# Reshaping a nanobody against a cupin domain protein

The target is a cupin domain-containing protein from Alphaproteobacteria.

Target sequence: MTDWLKSLSYFRDNLGADGKPFFMGMAHGSMTVELYKPVGRDLQMPHAQDELYIVIAGSGTFSKAGELRPFAPGDVIFVEAGLEHRFESFSEDFETWVIFWGPKGGEPA

Starting nanobody, numbered sequentially along its chain: QVQLQESGGGLVQPGGSLRLSCAASGTISSFHEIGWYRQAPGKERELVASIFFNDNTNYAESVEGRFTISRDNVKNTLYLQMNSLKPEDTAMYYCRDFWGDSWGQGTQVTVSS

Modelled complex:
Amino acid sequence: MTDWLKSLSYFRDNLGADGKPFFMGMAHGSMTVELYKPVGRDLQMPHAQDELYIVIAGSGTFSKAGELRPFAPGDVIFVEAGLEHRFESFSEDFETWVIFWGPKGGEPA
Amino acid sequence: QVQLQESGGGLVQPGGSLRLSCAASGTISSFHEIGWYRQAPGKERELVASIFFNDNTNYAESVEGRFTISRDNVKNTLYLQMNSLKPEDTAMYYCRDFWGDSWGQGTQVTVSS
């Protein structure tokens, strides 16, 4: 049975294993929950599923499909499958939940 | 940093086959989504195929039915089986997850008669 409650410290303790800036600590069906803490630059490629970021700490600027917006702790950022996006700038303490879900190409509108 | 090393490229005639391999220094099954991208001279990089943590797959329209992505979690290796190769498949092929922060050297695939 999947553990239905996992602490932020559980994710943080596993972050950086294998040198990755992310850790996928929970999954169910098509859904995953990851902790993401980039260092330096975020040059990610578009992904095939819909995605939420839920900012845990830090601040910066996020771009989505060419539009820039600032973000702060507690903000929720939605990105549709296939769209160009990235954290253009972020503070050293930046850390976020990332949830992916749904079919490739995203959910129907 | 996780290192991903591509191999298996080469020169092949139209209609031929190649299998690309990507060896990972980290645990390949822990990637949410990992896949193959390609870039032909003068063109933008494009996703070719990807495989999700749950083994679901995603293919570009141009390769669907001809290419097969797979992974071997025991060998910690990602594969791209390319069949029925066409000249338009000529490109540098890269193994990458979407979180990756840089492109490696890649492996060249050249399809020419």
């Amino acid at each position: 049975m999947t553990d239905w409650l996992k602490s932020l410290s559980y994710f943080r303790d596993n972050l950086g294993a294998d040198g990755k800036p992310f850790f996928m600590g929970m999954a169910h069906g098509s859904m995953t929950v990851e902790l993401y803490k980039p260092v330096g630059r975020d040059l990610q490629m578009p992904h095939a599923q819909d995605e939420l970021y839920i900012v845990i700490a830090g601040s910066g600027t996020f771009s989505k499909a060419g539009e820039l917006r600032p973000f702060a702790p507690g903000d929720v950022i939605f990105v549709e499958a296939g769209l160009e996006h990235r954290f253009e700038s972020f503070s050293e303490d930046f850390e976020t939940w990332v949830i992916f879900w749904g079919p490739k190409g995203g959910e129907p509108a | 940093q996780v290192q991903l090393q591509e191999s298996g490229g080469g020169l092949v005639q139209p209609g031929g086959s190649l299998r690309l391999s990507c060896a990972a220094s980290g645990t390949i099954s822990s990637f949410h989504e990992i896949g193959w991208y390609r870039q032909a001279p003068g063109k933008e990089r494009e996703l070719v195929a990807s495989i999700f943590f749950n083994d679901n797959t995603n293919y570009a329209e141009s390769v669907e039915g001809r290419f097969t992505i797979s992974r071997d979690n025991v060998k910690n290796t990602l594969y791209l089986q390319m069949n029925s190769l066409k000249p338009e498949d000529t490109a540098m092929y890269y193994c990458r997850d979407f979180w990756g922060d840089s492109w490696g050297q890649g492996t060249q695939v050249t399809v020419s008669s």

All structures and outcomes here are computed predictions, and no binding was measured.

## CDR3 and the surrounding loops

Trial 1 swaps binder glycine 26 to valine and phenylalanine 98 to histidine. Gly26 grazes target Asp18, while Phe98 pairs backbones with target Met45 and rests against Met45, His47 and Phe100. With these swaps, predicted binding gets much worse. No reliable pose emerges, and the starting design remains the reference, the best design so far.

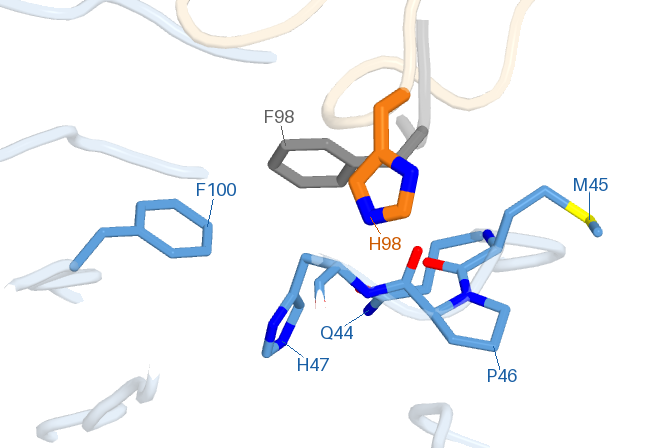
Binder phenylalanine 98 to histidine, overlaid on the earlier pose, with the old side chain gray, the new one orange and target residues, including Met45, His47 and Phe100, blue. These views use one predicted model apiece and draw its polar contacts as dashes; some don't hold up in repeat predictions, and the text doesn't count them.

Trial 2 swaps binder arginine 96 to tyrosine and tryptophan 99 to phenylalanine. Arg96 hydrogen-bonds to target Leu43's backbone and touches Met45. Trp99 sits among target Phe22, Tyr36, Gln44, Tyr53, Val98 and Phe100, hydrogen-bonding to Glu34. On this prediction, the pair would make binding far weaker. The pose is too uncertain to show why.

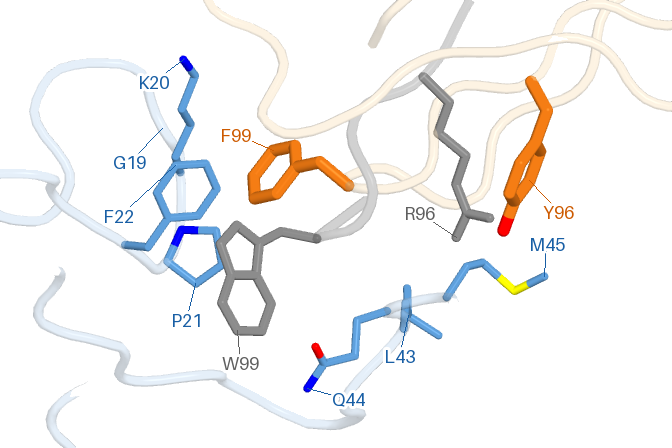
Binder tryptophan 99 to phenylalanine and arginine 96 to tyrosine, with target Phe22, Leu43 and Met45.

Trial 3 swaps binder phenylalanine 31 to valine, glutamate 33 to arginine and glycine 100 to proline. Phe31 lies against target Lys20 and Phe22, Glu33 skims target His47 and Ala48, and Gly100 brushes target Leu43 and Gln44. The predicted effect is much weaker binding, with no dependable placement. Losing a ring or stiffening CDR3 could be responsible.

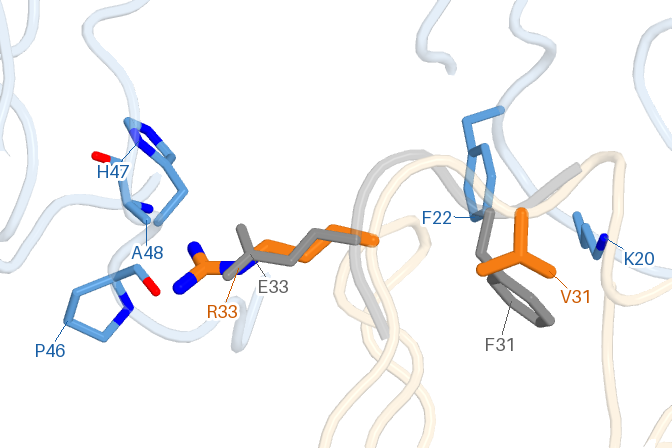
Binder glutamate 33 to arginine and phenylalanine 31 to valine, overlaid on the earlier pose, with target Lys20, Phe22 and His47.

Trial 4 swaps binder arginine 96 to proline and phenylalanine 98 to tyrosine, replacing two neighbors of target Met45. Relative to the reference, this variant is predicted to bind worse. Tyr98 gains a hydrogen bond to target Glu34, but Pro96 makes no lasting contact. Proline lacks a backbone NH and may disturb the base of CDR3.

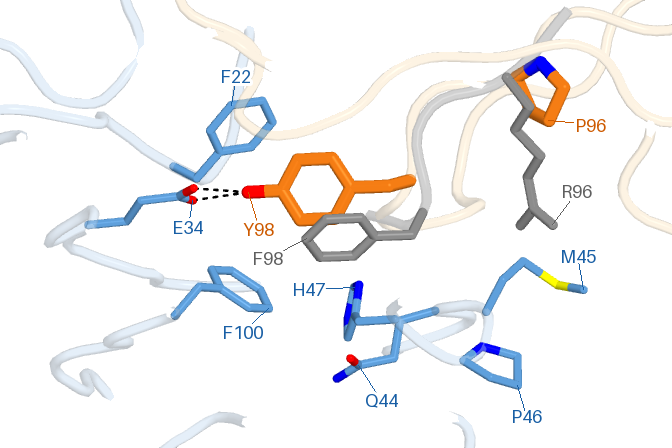
Binder phenylalanine 98 to tyrosine and arginine 96 to proline, with target Glu34, Met45 and His47.

Trial 5 swaps binder glycine 26 to leucine, serine 29 to aspartate and phenylalanine 53 to methionine. Gly26 grazes target Asp18, Ser29 has no steady partner, and Phe53 covers target Met24, Ala27 and Thr32. Given these swaps, the nanobody is expected to bind far worse. Its placement is unresolved, though methionine may cover that patch less well than a flat ring.

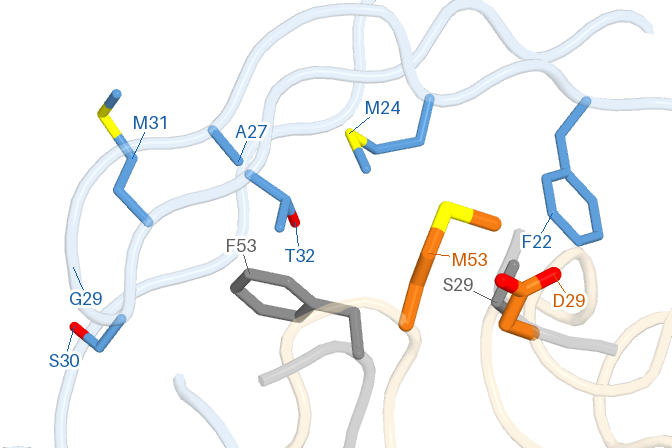
Binder phenylalanine 53 to methionine and serine 29 to aspartate, with target Met24, Ala27 and Thr32.

Trial 6 swaps binder histidine 32 to isoleucine, tryptophan 99 to lysine and aspartate 101 to leucine. His32 hydrogen-bonds to target Thr32 and Gln49, Trp99 fills the aromatic pocket, and Asp101 skims target Arg41 and Leu43. Here, predicted binding gets much worse, and no clear pose forms. Burying lysine's charge among rings is one plausible cost.

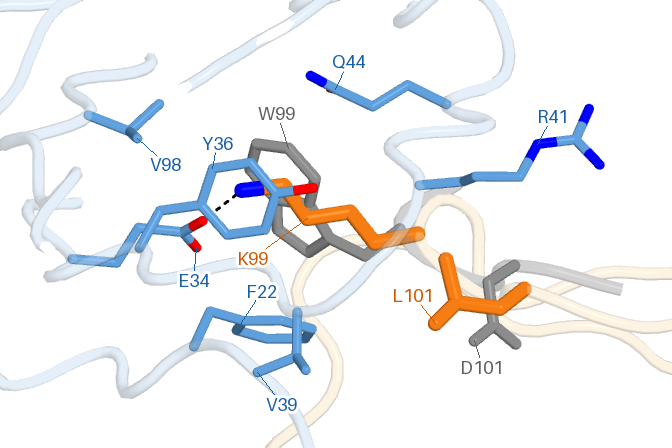
Binder tryptophan 99 to lysine and aspartate 101 to leucine, with target Phe22, Tyr36 and Arg41.

Trial 7 swaps binder tyrosine 59 to phenylalanine and arginine 96 to glutamine. Tyr59 brushes target Lys104, and Arg96 bonds to target Leu43's backbone. As modelled, the pair would weaken binding greatly. There are no trustworthy contacts to explain the loss.

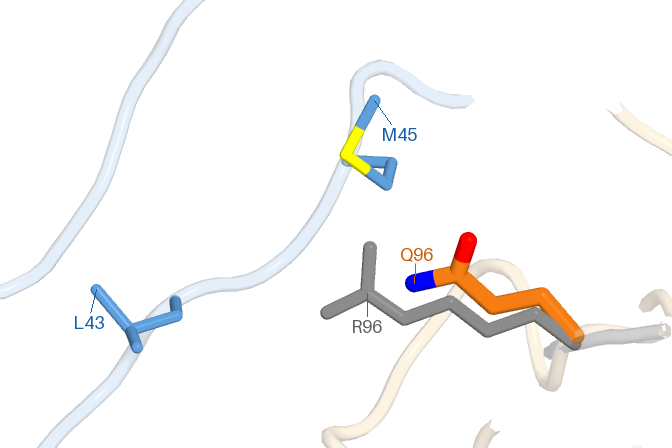
Binder arginine 96 to glutamine, overlaid on the earlier pose, with target Leu43 and Met45.

Trial 8 swaps binder arginine 96 to lysine and aspartate 97 to glutamine. Arg96 meets target Leu43 and Met45, while Asp97 just reaches target Phe22. The computed result is far weaker binding, without a settled pose. Keeping a positive charge at 96 is apparently not enough.

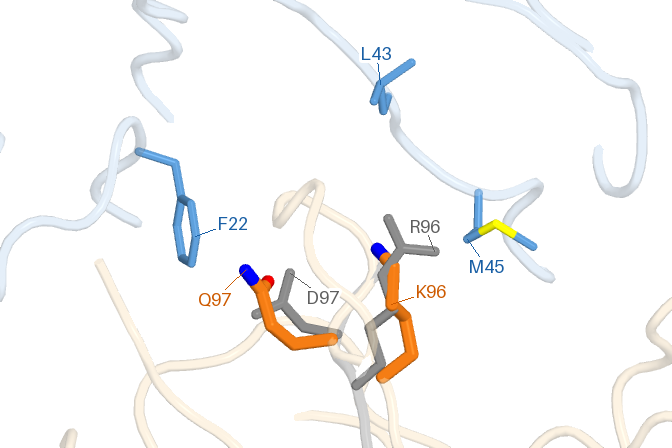
Binder arginine 96 to lysine and aspartate 97 to glutamine, with target Phe22, Leu43 and Met45.

Trial 9 swaps binder phenylalanine 98 to histidine, tryptophan 99 to phenylalanine and aspartate 101 to serine. Phe98 lies along target Met45 and His47, Trp99 bonds to target Glu34, and Asp101 skims target Arg41 and Leu43. This variant is predicted to bind better than the reference, and replaces it.

His98 now hydrogen-bonds to target Glu34 and touches Phe22 and Phe100. Phe99 contacts target Phe22, Tyr36, Gln44 and Val98, and Ser101 grazes target Pro21 and Phe22. Both ring swaps appeared separately in losing variants, so they may work as a pair, with histidine supplying the bond that phenylalanine cannot. Ser101 could also contribute.

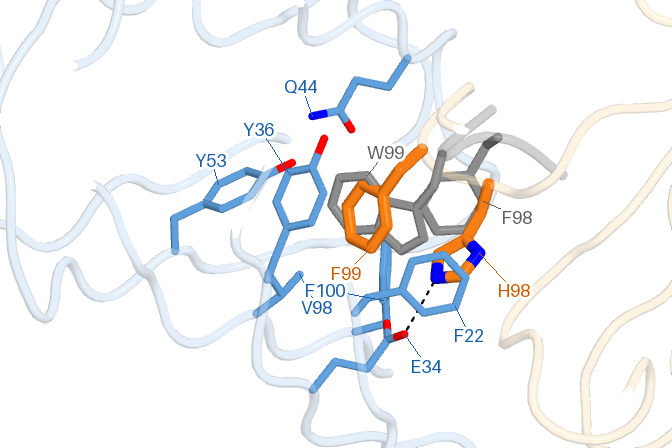
Binder tryptophan 99 to phenylalanine and phenylalanine 98 to histidine, with target Phe22, Glu34 and Tyr36.

## The target strands around Phe22 and Thr32

Trial 10 swaps binder glycine 26 to arginine and serine 101 to leucine. Gly26 lightly touches target Asp18 and Lys20, as Ser101 does target Pro21 and Phe22. With this pair, the nanobody is expected to bind worse. Arg26 forms a salt bridge with target Asp18, and Leu101 settles against target Pro21 and Phe22. These added contacts do not explain the decline.

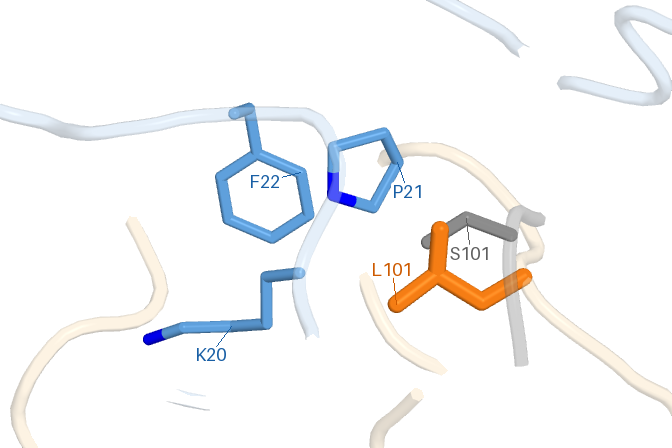
Binder serine 101 to leucine, with target Lys20, Pro21 and Phe22.

Trial 11 swaps binder phenylalanine 53 to asparagine and arginine 96 to lysine. Phe53 spans target Met24, Ala27, Ser30 and Thr32, and Arg96 bonds to target Leu43's backbone. For this pair, predicted binding gets worse. Asn53 retains only target Met24, and Lys96 trades the bond for contact with target Met45. A small polar side chain probably leaves the Met24 patch poorly covered.

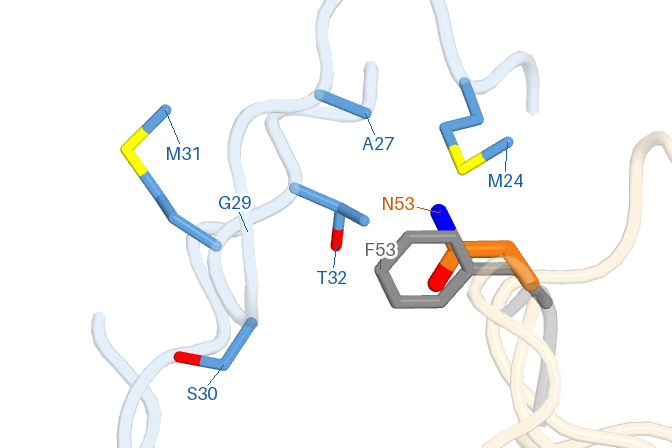
Binder phenylalanine 53 to asparagine, with target Met24, Ala27 and Thr32.

Trial 12 swaps binder histidine 32 to arginine and histidine 98 to glutamate. His32 bonds to target Thr32 and Gln49, and His98 to target Glu34. On this prediction, binding would be far weaker. No credible pose results, but Glu98 might repel target Glu34, and arginine may be too long for its site.

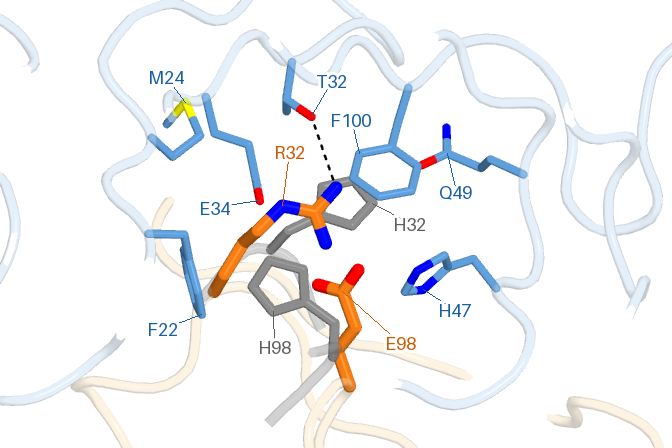
Binder histidine 32 to arginine and histidine 98 to glutamate, with target Thr32, Glu34 and Gln49.

## CDR1 and the target loop around Asp18

Trial 13 swaps binder threonine 27 to asparagine and arginine 96 to tyrosine. Thr27's backbone bonds to target Asp18 and Lys20, and Arg96 bonds to target Leu43. The predicted effect is much stronger binding, and this variant becomes the reference.

Asn27 keeps the backbone bond to target Asp18, and Tyr96 has no steady target partner. Elsewhere, binder Trp103 gains packing and a hydrogen bond with target Leu43, and binder Phe99 reaches target Phe100. The benefit may therefore be indirect. Tyr96 also appeared in the losing trial 2, so its value may depend on its neighbors.

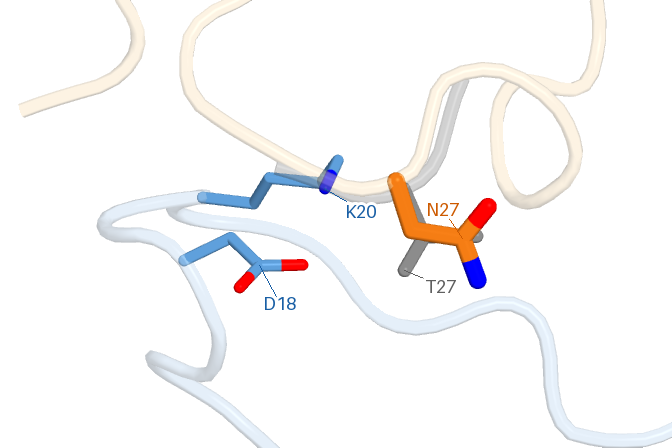
Binder threonine 27 to asparagine, with target Asp18 and Lys20.

Trial 14 swaps binder glycine 26 to valine and asparagine 56 to aspartate. Gly26 grazes target Asp18 and Lys20, and Asn56 makes no lasting contact. Relative to the reference, this variant is predicted to bind better, and both swaps carry forward. Val26 nestles against target Asp18 and Lys20, while Asp56 stays unengaged. The added packing plausibly helps, although valine is not tested alone and did not rescue trial 1.

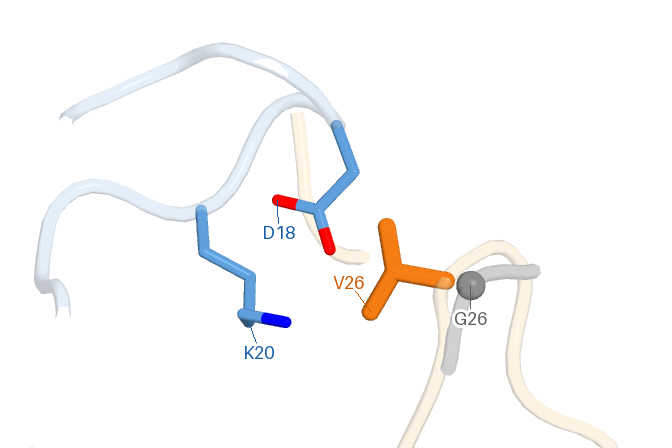
Binder glycine 26 to valine, with target Asp18 and Lys20.

Trial 15 swaps binder valine 26 to glycine, phenylalanine 52 to leucine and phenylalanine 99 to tryptophan. Val26 contacts target Asp18 and Lys20, Phe52 skims target Ala48 and Gln49, and Phe99 meets target Phe22, Tyr36 and Val98. Given these swaps, the nanobody is expected to bind far worse.

Gly26 loses the packing, Leu52 leans on target Gln49, and Trp99 regains its broad contacts and bond to target Glu34. Binder His98 loses target Phe22, suggesting that the larger ring crowds it, though the swaps' effects cannot be separated.

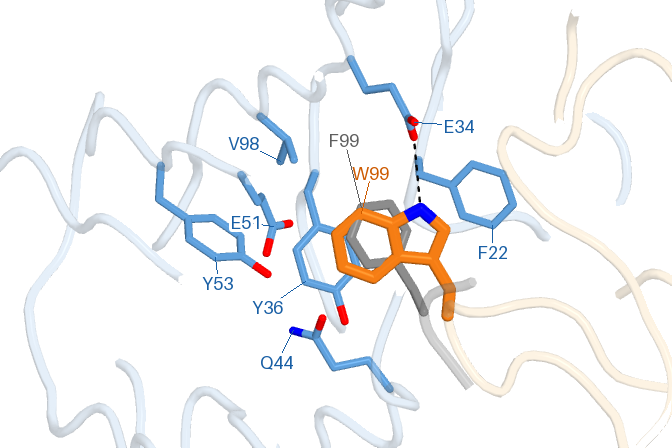
Binder phenylalanine 99 to tryptophan, with target Phe22, Glu34 and Tyr36.

Trial 16 swaps binder asparagine 27 to glutamine, phenylalanine 31 to serine and glycine 100 to isoleucine. Asn27's backbone bonds to target Lys20, Phe31 covers target Lys20 and Phe22, and Gly100 brushes target Leu43 and Gln44. Here, predicted binding gets much worse. Gln27 keeps the backbone bond, Ser31 bonds to target Lys20 but leaves Phe22, and Ile100 finds no steady partner. As in trial 3, losing the ring or the flexible glycine may be costly.

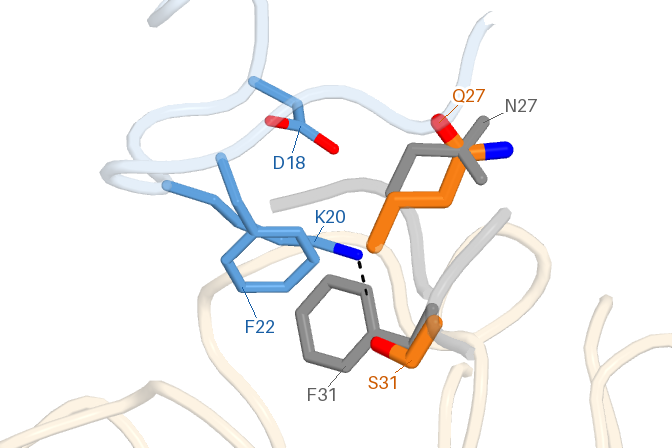
Binder phenylalanine 31 to serine and asparagine 27 to glutamine, with target Asp18, Lys20 and Phe22.

## The whole interface

The best design comes from trial 14 and is predicted to bind far better than the start. It carries Val26, Asn27, Asp56, Tyr96, His98, Phe99 and Ser101.

Final sequence: QVQLQESGGGLVQPGGSLRLSCAASVNISSFHEIGWYRQAPGKERELVASIFFNDDTNYAESVEGRFTISRDNVKNTLYLQMNSLKPEDTAMYYCYDHFGSSWGQGTQVTVSS

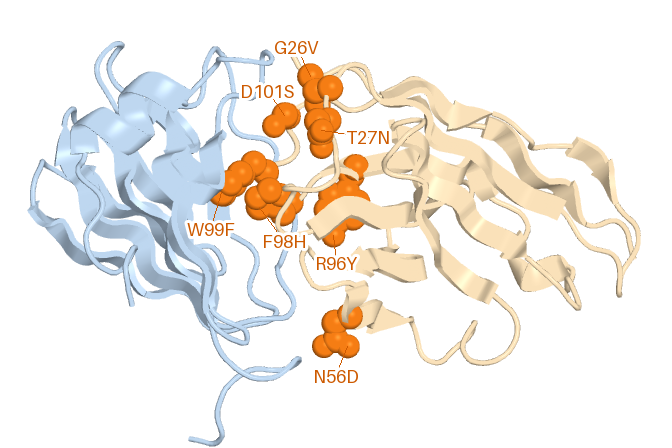
The final complex, with the target pale blue, the binder pale orange and side chains that differ from the start as orange spheres.

The predictions favor a compact pair of rings in CDR3: His98 to hydrogen-bond with target Glu34, and Phe99 to sit against target Phe22, Tyr36 and Val98. Around them, they favor keeping binder Phe31 and Phe53 for packing, His32 for hydrogen bonds and Gly100, perhaps for flexibility. At the edges, they favor a small hydrophobic residue at binder position 26, and Asn27 together with Tyr96, with framework Trp103 resting on target Leu43 and Met45.

They disfavor variants that put charged side chains at binder positions 32, 98 or 99, remove the rings at 31 or 53, or introduce proline into CDR3. Extra contacts alone do not ensure better predicted binding, and since every swap comes with others, these preferences apply most safely to combinations.